The site on the DUF1259 domain-containing protein from Bacillales posed a problem of mixed chemistry. Its helices and loops placed nonpolar leucine, isoleucine, proline and methionine side chains among several lysines, an arginine and a pair of acids. A binder had to cover the greasy surface while leaving the charged groups either paired or open to water.

The target sequence was: MKIPKSLCDRIAKILGGTGMSNDTCSITIQRNLNATILGKPYDTEHEITIESLDKEGNTLNTGEFTLLQTEVQKFIDAVRKEGFIVSALHNHWLFDKPRLMYLHIESVEPPIEFAKKLRRALNVLK

The starting design, a 94-residue minibinder, was: SLVPGIPDGVVKLKEPGVVAIFDDEELEDYIKLTAYVFVSNAKDEERLKRVIDEVIRYVRERAKVPEVEVVNIDVDFKDDGYAAIVIEFFVKKQ

Predicted starting complex, target first:
């Protein structure tokens, strides 16, 4: 089943982001990190996708989180405390300032529970 | 959950082919409790009525509060005969 717009909007509100509902529920959370790549300003954000709602009320939930290098360990601890699977950690850019790290998570669970758990983990970032 | 007796998340209803997800939000004067309901075979109007009635009854029977007010019911008919239903309740803060 596709995620209805009303549910996607509610999840976006829980997460503090902006939702877009097409075939999937895509949520963007802006970060103000004052980052540059090759000296040019670069917007930074978290990206979350919720999809494939099943008849048991579970969705596939995935996220990519833009982190400062100094935030990586505490954010890993926070998402692991919530039971999320960490699937990747890497950089995207060679000449960023500050250094940006990208952490990926995945889960299959009810989407409102996912959102509330993820909001708690995100609160370690500021 | 902000409403005692109402779980946060997925609830199993007696009507088959229904997924119900509860969420609550604290407002200034009220708690808004929302049921996101997904129903197969939704062109059957009597089935839709039974589902809506069951959700409302579920909340009224299980909420440990003296009064629950239904303030909105929105039905969105989807492809393949499914409906997405949003039922909103206001609950006075304790």
């Amino acid at each position: 089943m596709k995620i209805p717009k009303s549910l996607c909007d509610r999840i976006a509100k829980i997460l503090g982001g902006t939702g877009m509902s097409n075939d999937t529920c895509s949520i963007t959370i802006q970060r103000n990190l004052n980052a540059t790549i090759l000296g040019k300003p670069y917007d930074t954000e978290h990206e979350i996708t919720i999809e494939s709602l099943d008849k048991e009320g579970n969705t596939l939930n995935t996220g990519e989180f833009t982190l400062l290098q100094t935030e990586v360990q505490k954010f890993i601890d926070a998402v692991r405390k919530e039971g999320f699977i960490v699937s990747a950690l890497h950089n995207h850019w060679l000449f960023d300032k500050p250094r940006l790290m990208y952490l990926h998570i995945e889960s299959v669970e009810p989407p409102i529970e996912f959102a509330k758990k993820l909001r708690r983990a995100l609160n370690v970032l500021k | 959950s902000l409403v005692p007796g109402i779980p946060d998340g997925v609830v199993k209803l007696k009507e088959p082919g229904v997924v119900a997800i509860f969420d609550d939000e604290e407002l200034e004067d009220y708690i808004k409790l929302t049921a996101y309901v997904f129903v197969s075979n939704a062109k059957d109007e009597e089935r839709l009525k039974r589902v809506i009635d069951e959700v409302i009854r579920y909340v009224r029977e299980r909420a440990k509060v003296p009064e629950v007010e239904v303030v909105n019911i929105d039905v969105d008919f989807k492809d393949d005969g499914y409906a997405a239903i949003v039922i909103e309740f206001f609950v006075k803060k304790q």

All structures and binding outcomes here were computed predictions, and none was measured in an experiment.

The binder met the site mainly with its strands. Its V10, V19 and I21 lay against target K55, G57, P110, P111 and I112, while its Y36, F38, Y82 and A84 covered target M1, P4, S6, L7 and L53. Binder D8, D23 and E25 formed salt bridges with the basic group of target R10, K13 and K116. Each mutant was made by editing the running best binder and was compared with it.

The first mutant combined V to I at position 19 with F to R at position 90, and its predicted affinity went up. On strand 2, I19 rested against target K55 as the valine had, with one more carbon to offer the lysine's aliphatic stem. Position 90, on strand 5, had no lasting contact with the target before or after. The contacts did not reveal which edit mattered, and both were carried forward.

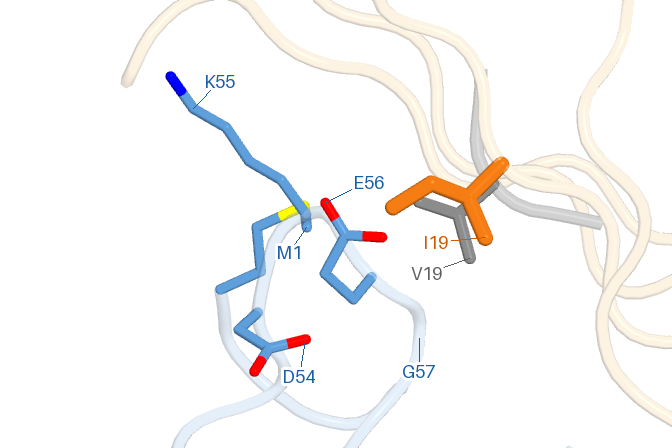
V to I at position 19 is shown near target K55 and E56, with the old side chain gray, the new one orange and target residues blue. Dashes in these pictures mark polar contacts in a single prediction; the description keeps to bonds found in a majority of the models.

Applied to the running best, D to F at position 23 strongly disfavored predicted binding. The aspartate on strand 2 had bridged target R10 and K116 and touched I112, whereas the mutant could not be placed reliably on the target. A bulky, uncharged ring probably suited the space between two cations poorly. D23 was retained.

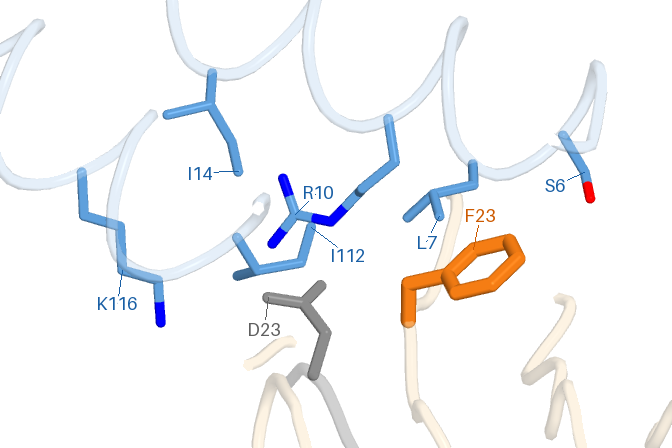
D to F at position 23 is shown with target R10, I112 and K116.

Together, I to R at position 19 and Y to I at position 36 appeared highly detrimental to modelled binding. I19 had lain against target K55, and Y36, on strand 3, against target S6 and L7. No dependable pose remained. Repulsion between the arginine and the lysine was one plausible cause and loss of the broad aromatic face another. Neither edit was kept.

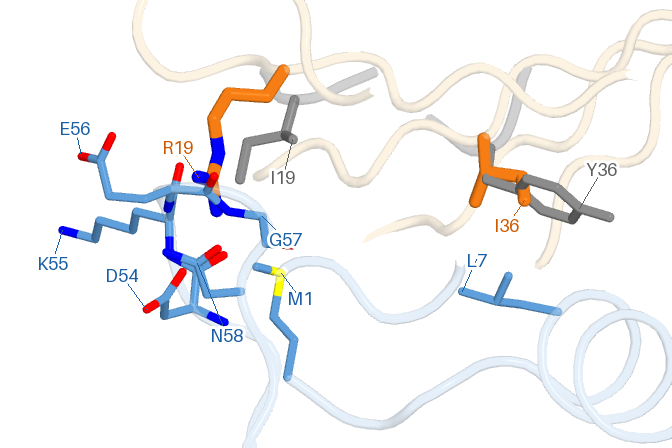
I to R at position 19 and Y to I at position 36 are laid onto the earlier pose, near target K55 and L7.

Pairing I to Y at position 19 with D to W at position 23 weakened predicted binding. The binder shifted, so that Y19 met target E56 instead of K55. W23 gave up the aspartate's salt bridges, spread over target P4, S6, L7 and R10, and hydrogen-bonded to S6. Binder E25 lost its bridges to target R10 and K13, although binder D8 picked up R10. The new contacts apparently did not repay the old ones, and the mutant was set aside.

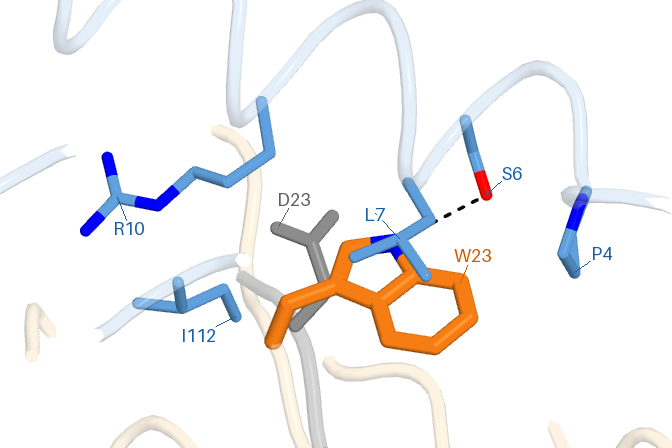
D to W at position 23 is shown near target P4, S6, L7 and R10, with the old binder laid onto the new pose.

Predicted affinity for the mutant with I to E at position 19 went down sharply. The isoleucine had leaned on target K55, and with glutamate the binder found no convincing placement. An acid might have seemed a natural partner for that lysine, but target D54 and E56 flanked it and may have repelled the carboxylate. I19 stayed.

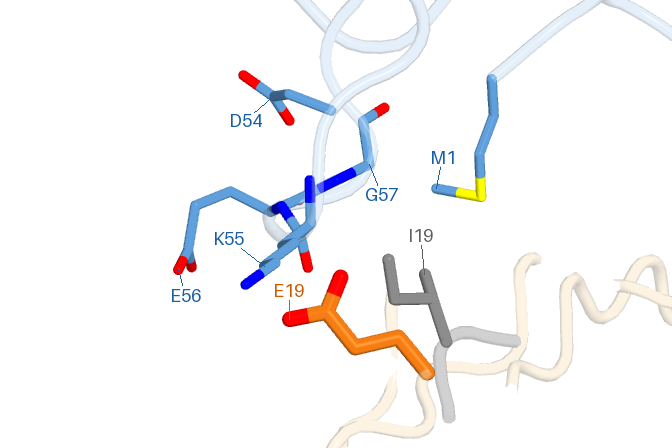
I to E at position 19 is laid onto the earlier pose, beside target D54, K55 and E56.

Applied together, V to Q at position 10 and Y to V at position 82 disfavored computed binding. On strand 1, Q10 kept the valine's contacts with target G57 and P110 and added a hydrogen bond to the backbone of E56. On strand 5, V82 lost both the tyrosine's packing against target M1 and its hydrogen bond to the backbone of K2. That loss may have outweighed the gains, though the edits were not tested apart. Both were dropped.

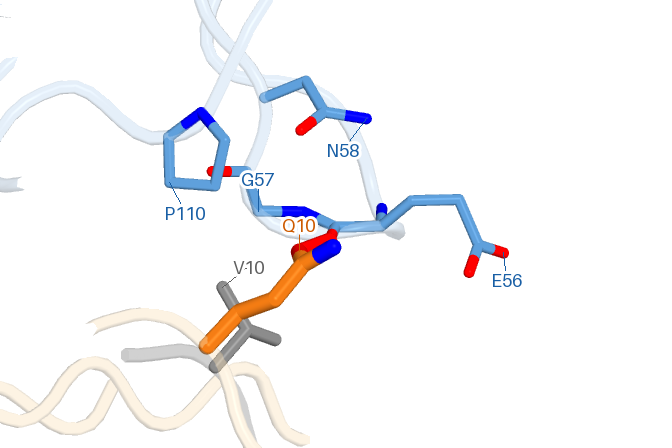
V to Q at position 10 is shown with target E56, G57 and P110.

The edit S to E at position 40 appeared beneficial to predicted binding. The serine on strand 3 had made no persistent contact, but glutamate lay along target K55 and formed a salt bridge with it, probably helped by both its length and its charge. Binder I19 lost its contact with that lysine, while binder Y36 and F38 gained contacts with target R10 and M1, respectively. This mutant became the running best.

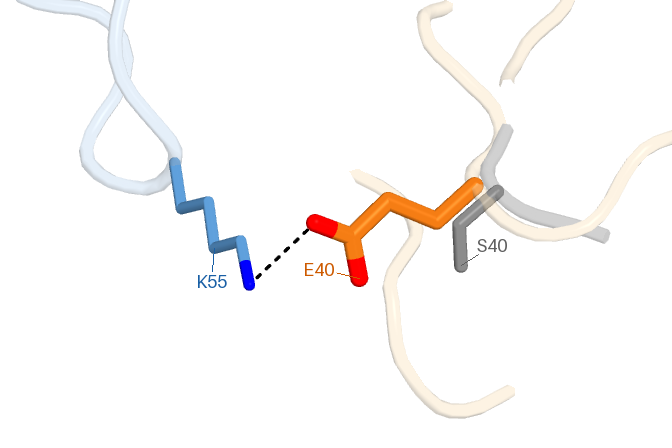
S to E at position 40 is shown with target K55.

Combining D to W at position 24 with F to I at position 77 weakened modelled binding. D24, on strand 2, had only grazed target R10 and K116, and W24 made a backbone hydrogen bond to R10. Position 77, on strand 4, held no regular contact in either form. The contacts did not explain the decline, which might have reflected lost negative charge or altered packing within the binder. The running best was unchanged.

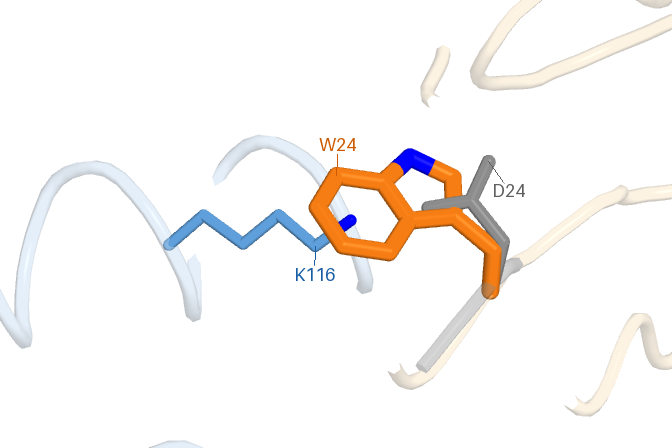
D to W at position 24 is shown with target K116.

Predicted affinity went down for the mutant with Y to F at position 36 and Y to W at position 82. F36 covered target S6, L7 and R10 just as the tyrosine had. W82 still met target M1 but lacked the hydrogen bond to the K2 backbone, and binder E40 stopped packing against target K55. Since both positions stayed aromatic, the result hinted that at least one tyrosine hydroxyl was useful. Both tyrosines were retained.

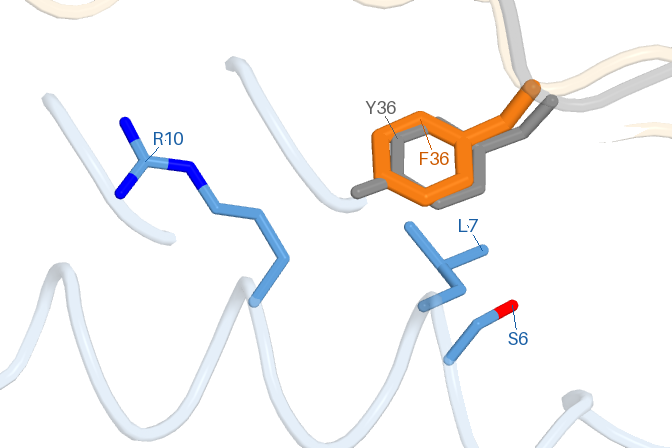
Y to F at position 36 is shown with target S6, L7 and R10.

Applied to the running best, E to R at position 40 disfavored predicted binding. The salt bridge to target K55 disappeared, and the arginine only brushed target M1 and K55. Like charges probably kept it from settling against the lysine. A new bridge from binder D8 to target K116 did not appear to compensate, and the edit was discarded.

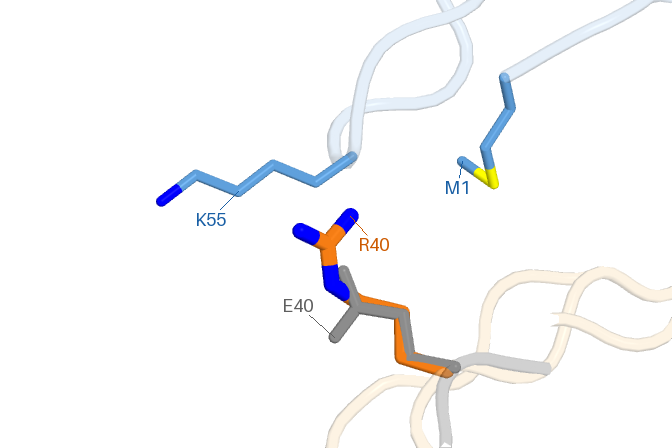
E to R at position 40 is shown with target M1 and K55.

The edit E to D at position 40 appeared detrimental to computed binding. Aspartate carried the same charge but sustained neither the packing nor the salt bridge with target K55. Being one methylene shorter, it probably could not reach the lysine from this strand. E40 stayed.

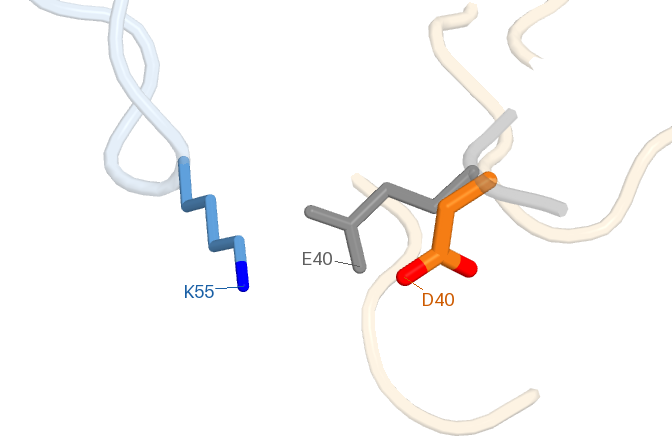
E to D at position 40 is shown with target K55.

Changing D to S at position 23 had no clear effect on predicted binding. Serine replaced the salt bridges to target R10 and K116 with a hydrogen bond to R10 and still touched I112. Binder D8 meanwhile paired with target K116. A small polar residue thus seemed sufficient here, perhaps because other binder acids could serve the basic patch. With no gain, the running best kept D23.

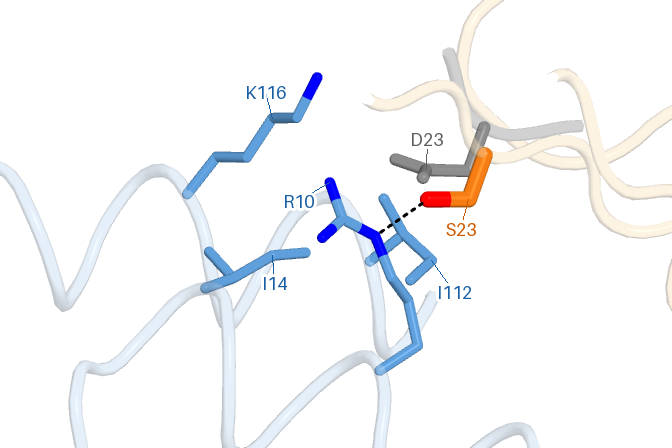
D to S at position 23 is shown with target R10, I112 and K116.

Predicted affinity for the mutant with E to T at position 40 and Y to R at position 82 fell steeply. T40 no longer engaged target K55. R82 lay against target M1 but lost the hydrogen bond to the K2 backbone, and binder Y36 and A84 lost contact with target R10 and P4, respectively. Disturbing two anchoring points at once may have accounted for the size of the drop. Neither edit was carried forward.

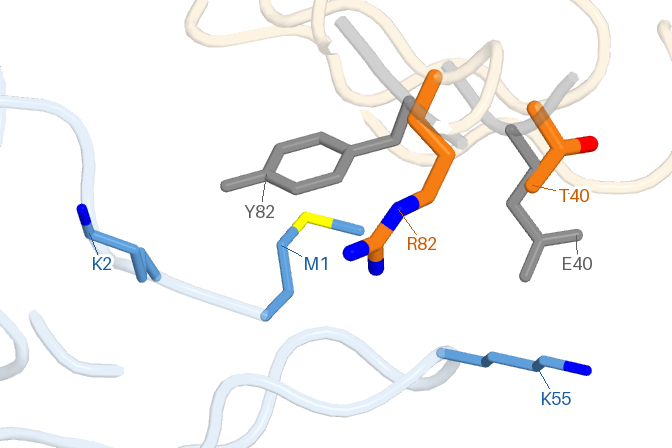
Y to R at position 82 and E to T at position 40 are shown with target M1, K2 and K55.

Applied to the running best, I to S at position 19 with D to V at position 23 greatly disfavored modelled binding. I19 had been only in light contact with the target loop from D54 to G57, whereas D23 had held target R10 and K116. The mutant gave no trustworthy pose. Valine could offer neither a salt bridge nor a side-chain hydrogen bond, a plausible cause, but the loss of nonpolar bulk at position 19 could also have contributed. The mutant was dropped.

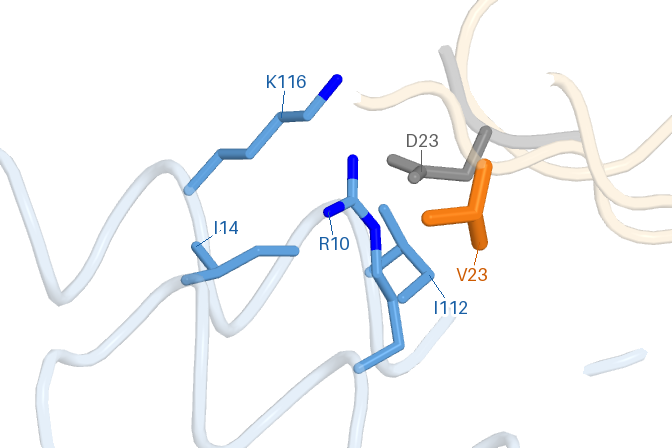
D to V at position 23 is shown with target R10, I112 and K116.

The edit E to Y at position 40 appeared largely inconsequential for predicted binding. Tyrosine gave up the salt bridge but still lay against target K55 and also reached M1. The added packing may have offset the lost charge pair, suggesting that a long side chain could serve here without being acidic. The running best kept E40.

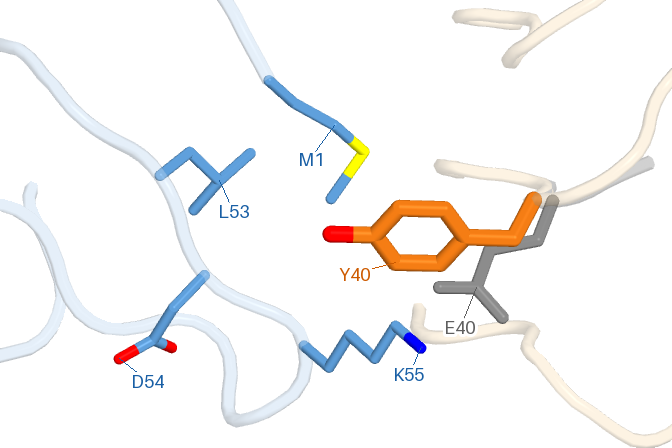
E to Y at position 40 is shown with target M1, L53 and K55.

Changing I to V at position 21 severely weakened predicted binding. The isoleucine on strand 2 had spanned target P111 and I112, while valine reached only I112. Binder F38 also lost target M1. Although binder D8 and D24 both gained salt bridges to target K116, these seemed a poor substitute for a close nonpolar fit that depended on a single carbon. I21 was retained.

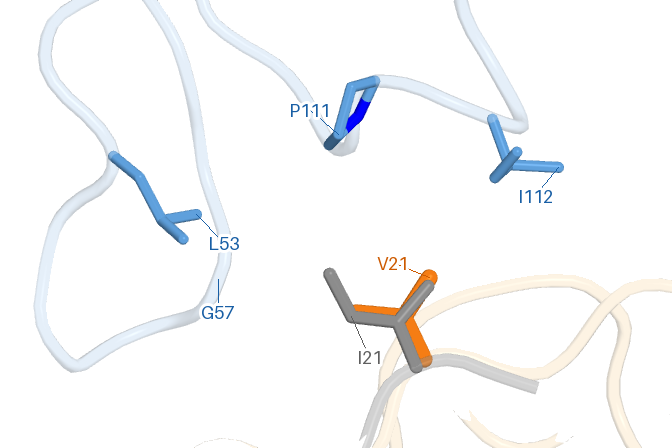
I to V at position 21 is shown with target L53, P111 and I112.

Predicted affinity for the mutant with A to S at position 84 and V to T at position 86 went up. Both positions lay on strand 5. V86 had scarcely met target S6, but the similarly shaped threonine packed against it and formed a hydrogen bond. S84 touched target P4 more lightly than the alanine had. The new hydrogen bond was a likely contributor, though neither edit was tested alone. Both entered the running best.

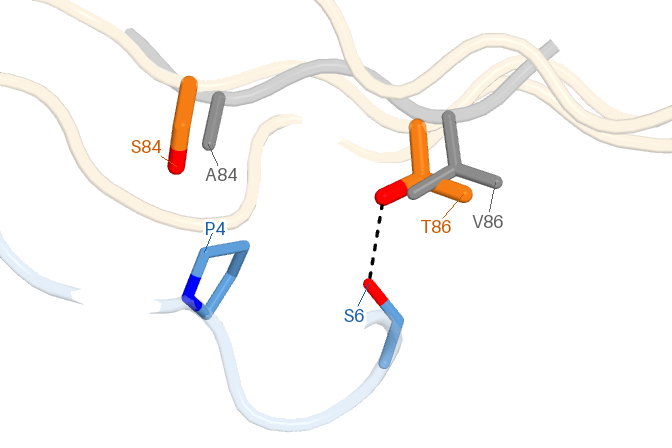
V to T at position 86 and A to S at position 84 are shown with target P4 and S6.

Applied to the running best, Y to I at position 36 with D to H at position 76 strongly disfavored computed binding. Y36 had covered target S6, L7 and R10, and D76, on strand 4, had rested against target P4. The mutant had no well-defined position on the target. Both mutants carrying I36 ended this way, which pointed toward a need for the ring, although each had a second edit. Neither edit was kept.

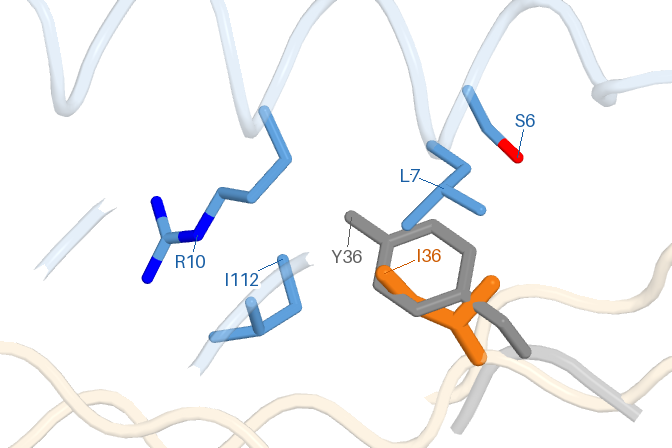
Y to I at position 36 is shown with target S6, L7 and R10.

The best design overall therefore carried V to I at position 19, S to E at position 40, A to S at position 84, V to T at position 86 and F to R at position 90. It was predicted to bind far better than the start, and its interface was modelled with confidence.

Its sequence was: SLVPGIPDGVVKLKEPGVIAIFDDEELEDYIKLTAYVFVENAKDEERLKRVIDEVIRYVRERAKVPEVEVVNIDVDFKDDGYASITIEFRVKKQ

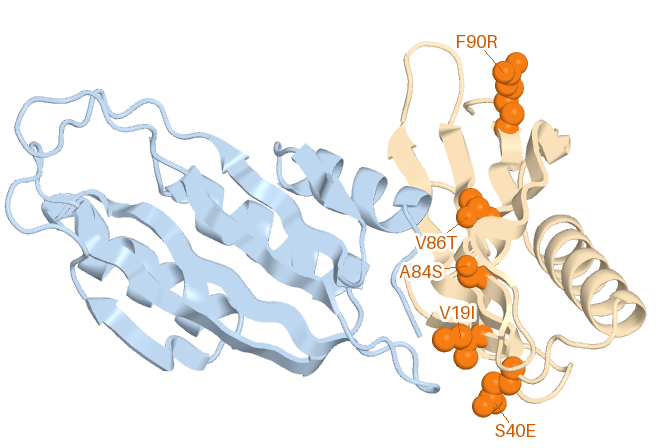
The whole final complex is shown with the target pale blue, the binder pale orange and the side chains that differ from the start as orange spheres.

Across the series, the predictions favored close nonpolar packing supported by well-placed polar groups. Binder position 21 needed the reach of isoleucine toward target P111. Tyrosine was preferred at position 36, over target S6, L7 and R10, and at position 82, where it met target M1 and the K2 backbone, though both preferences rested on paired edits. Binder V10 and F38 supplied further packing, and I19 suited the target loop around K55.

Among the polar positions, the predictions favored a small hydrogen-bonding residue, aspartate or serine, at binder position 23, with binder D8 and E25 also serving the basic patch of target R10, K13 and K116. Position 40 did best with glutamate or tyrosine, each long enough to lie against target K55. Threonine at position 86, introduced alongside binder S84, gave target S6 a hydrogen-bond partner. The choices to avoid were a bulky or nonpolar residue at position 23, an acid and possibly any charge at position 19, a shortened side chain at position 21, a short or positive one at position 40, and probably loss of the tyrosine at position 36 or 82.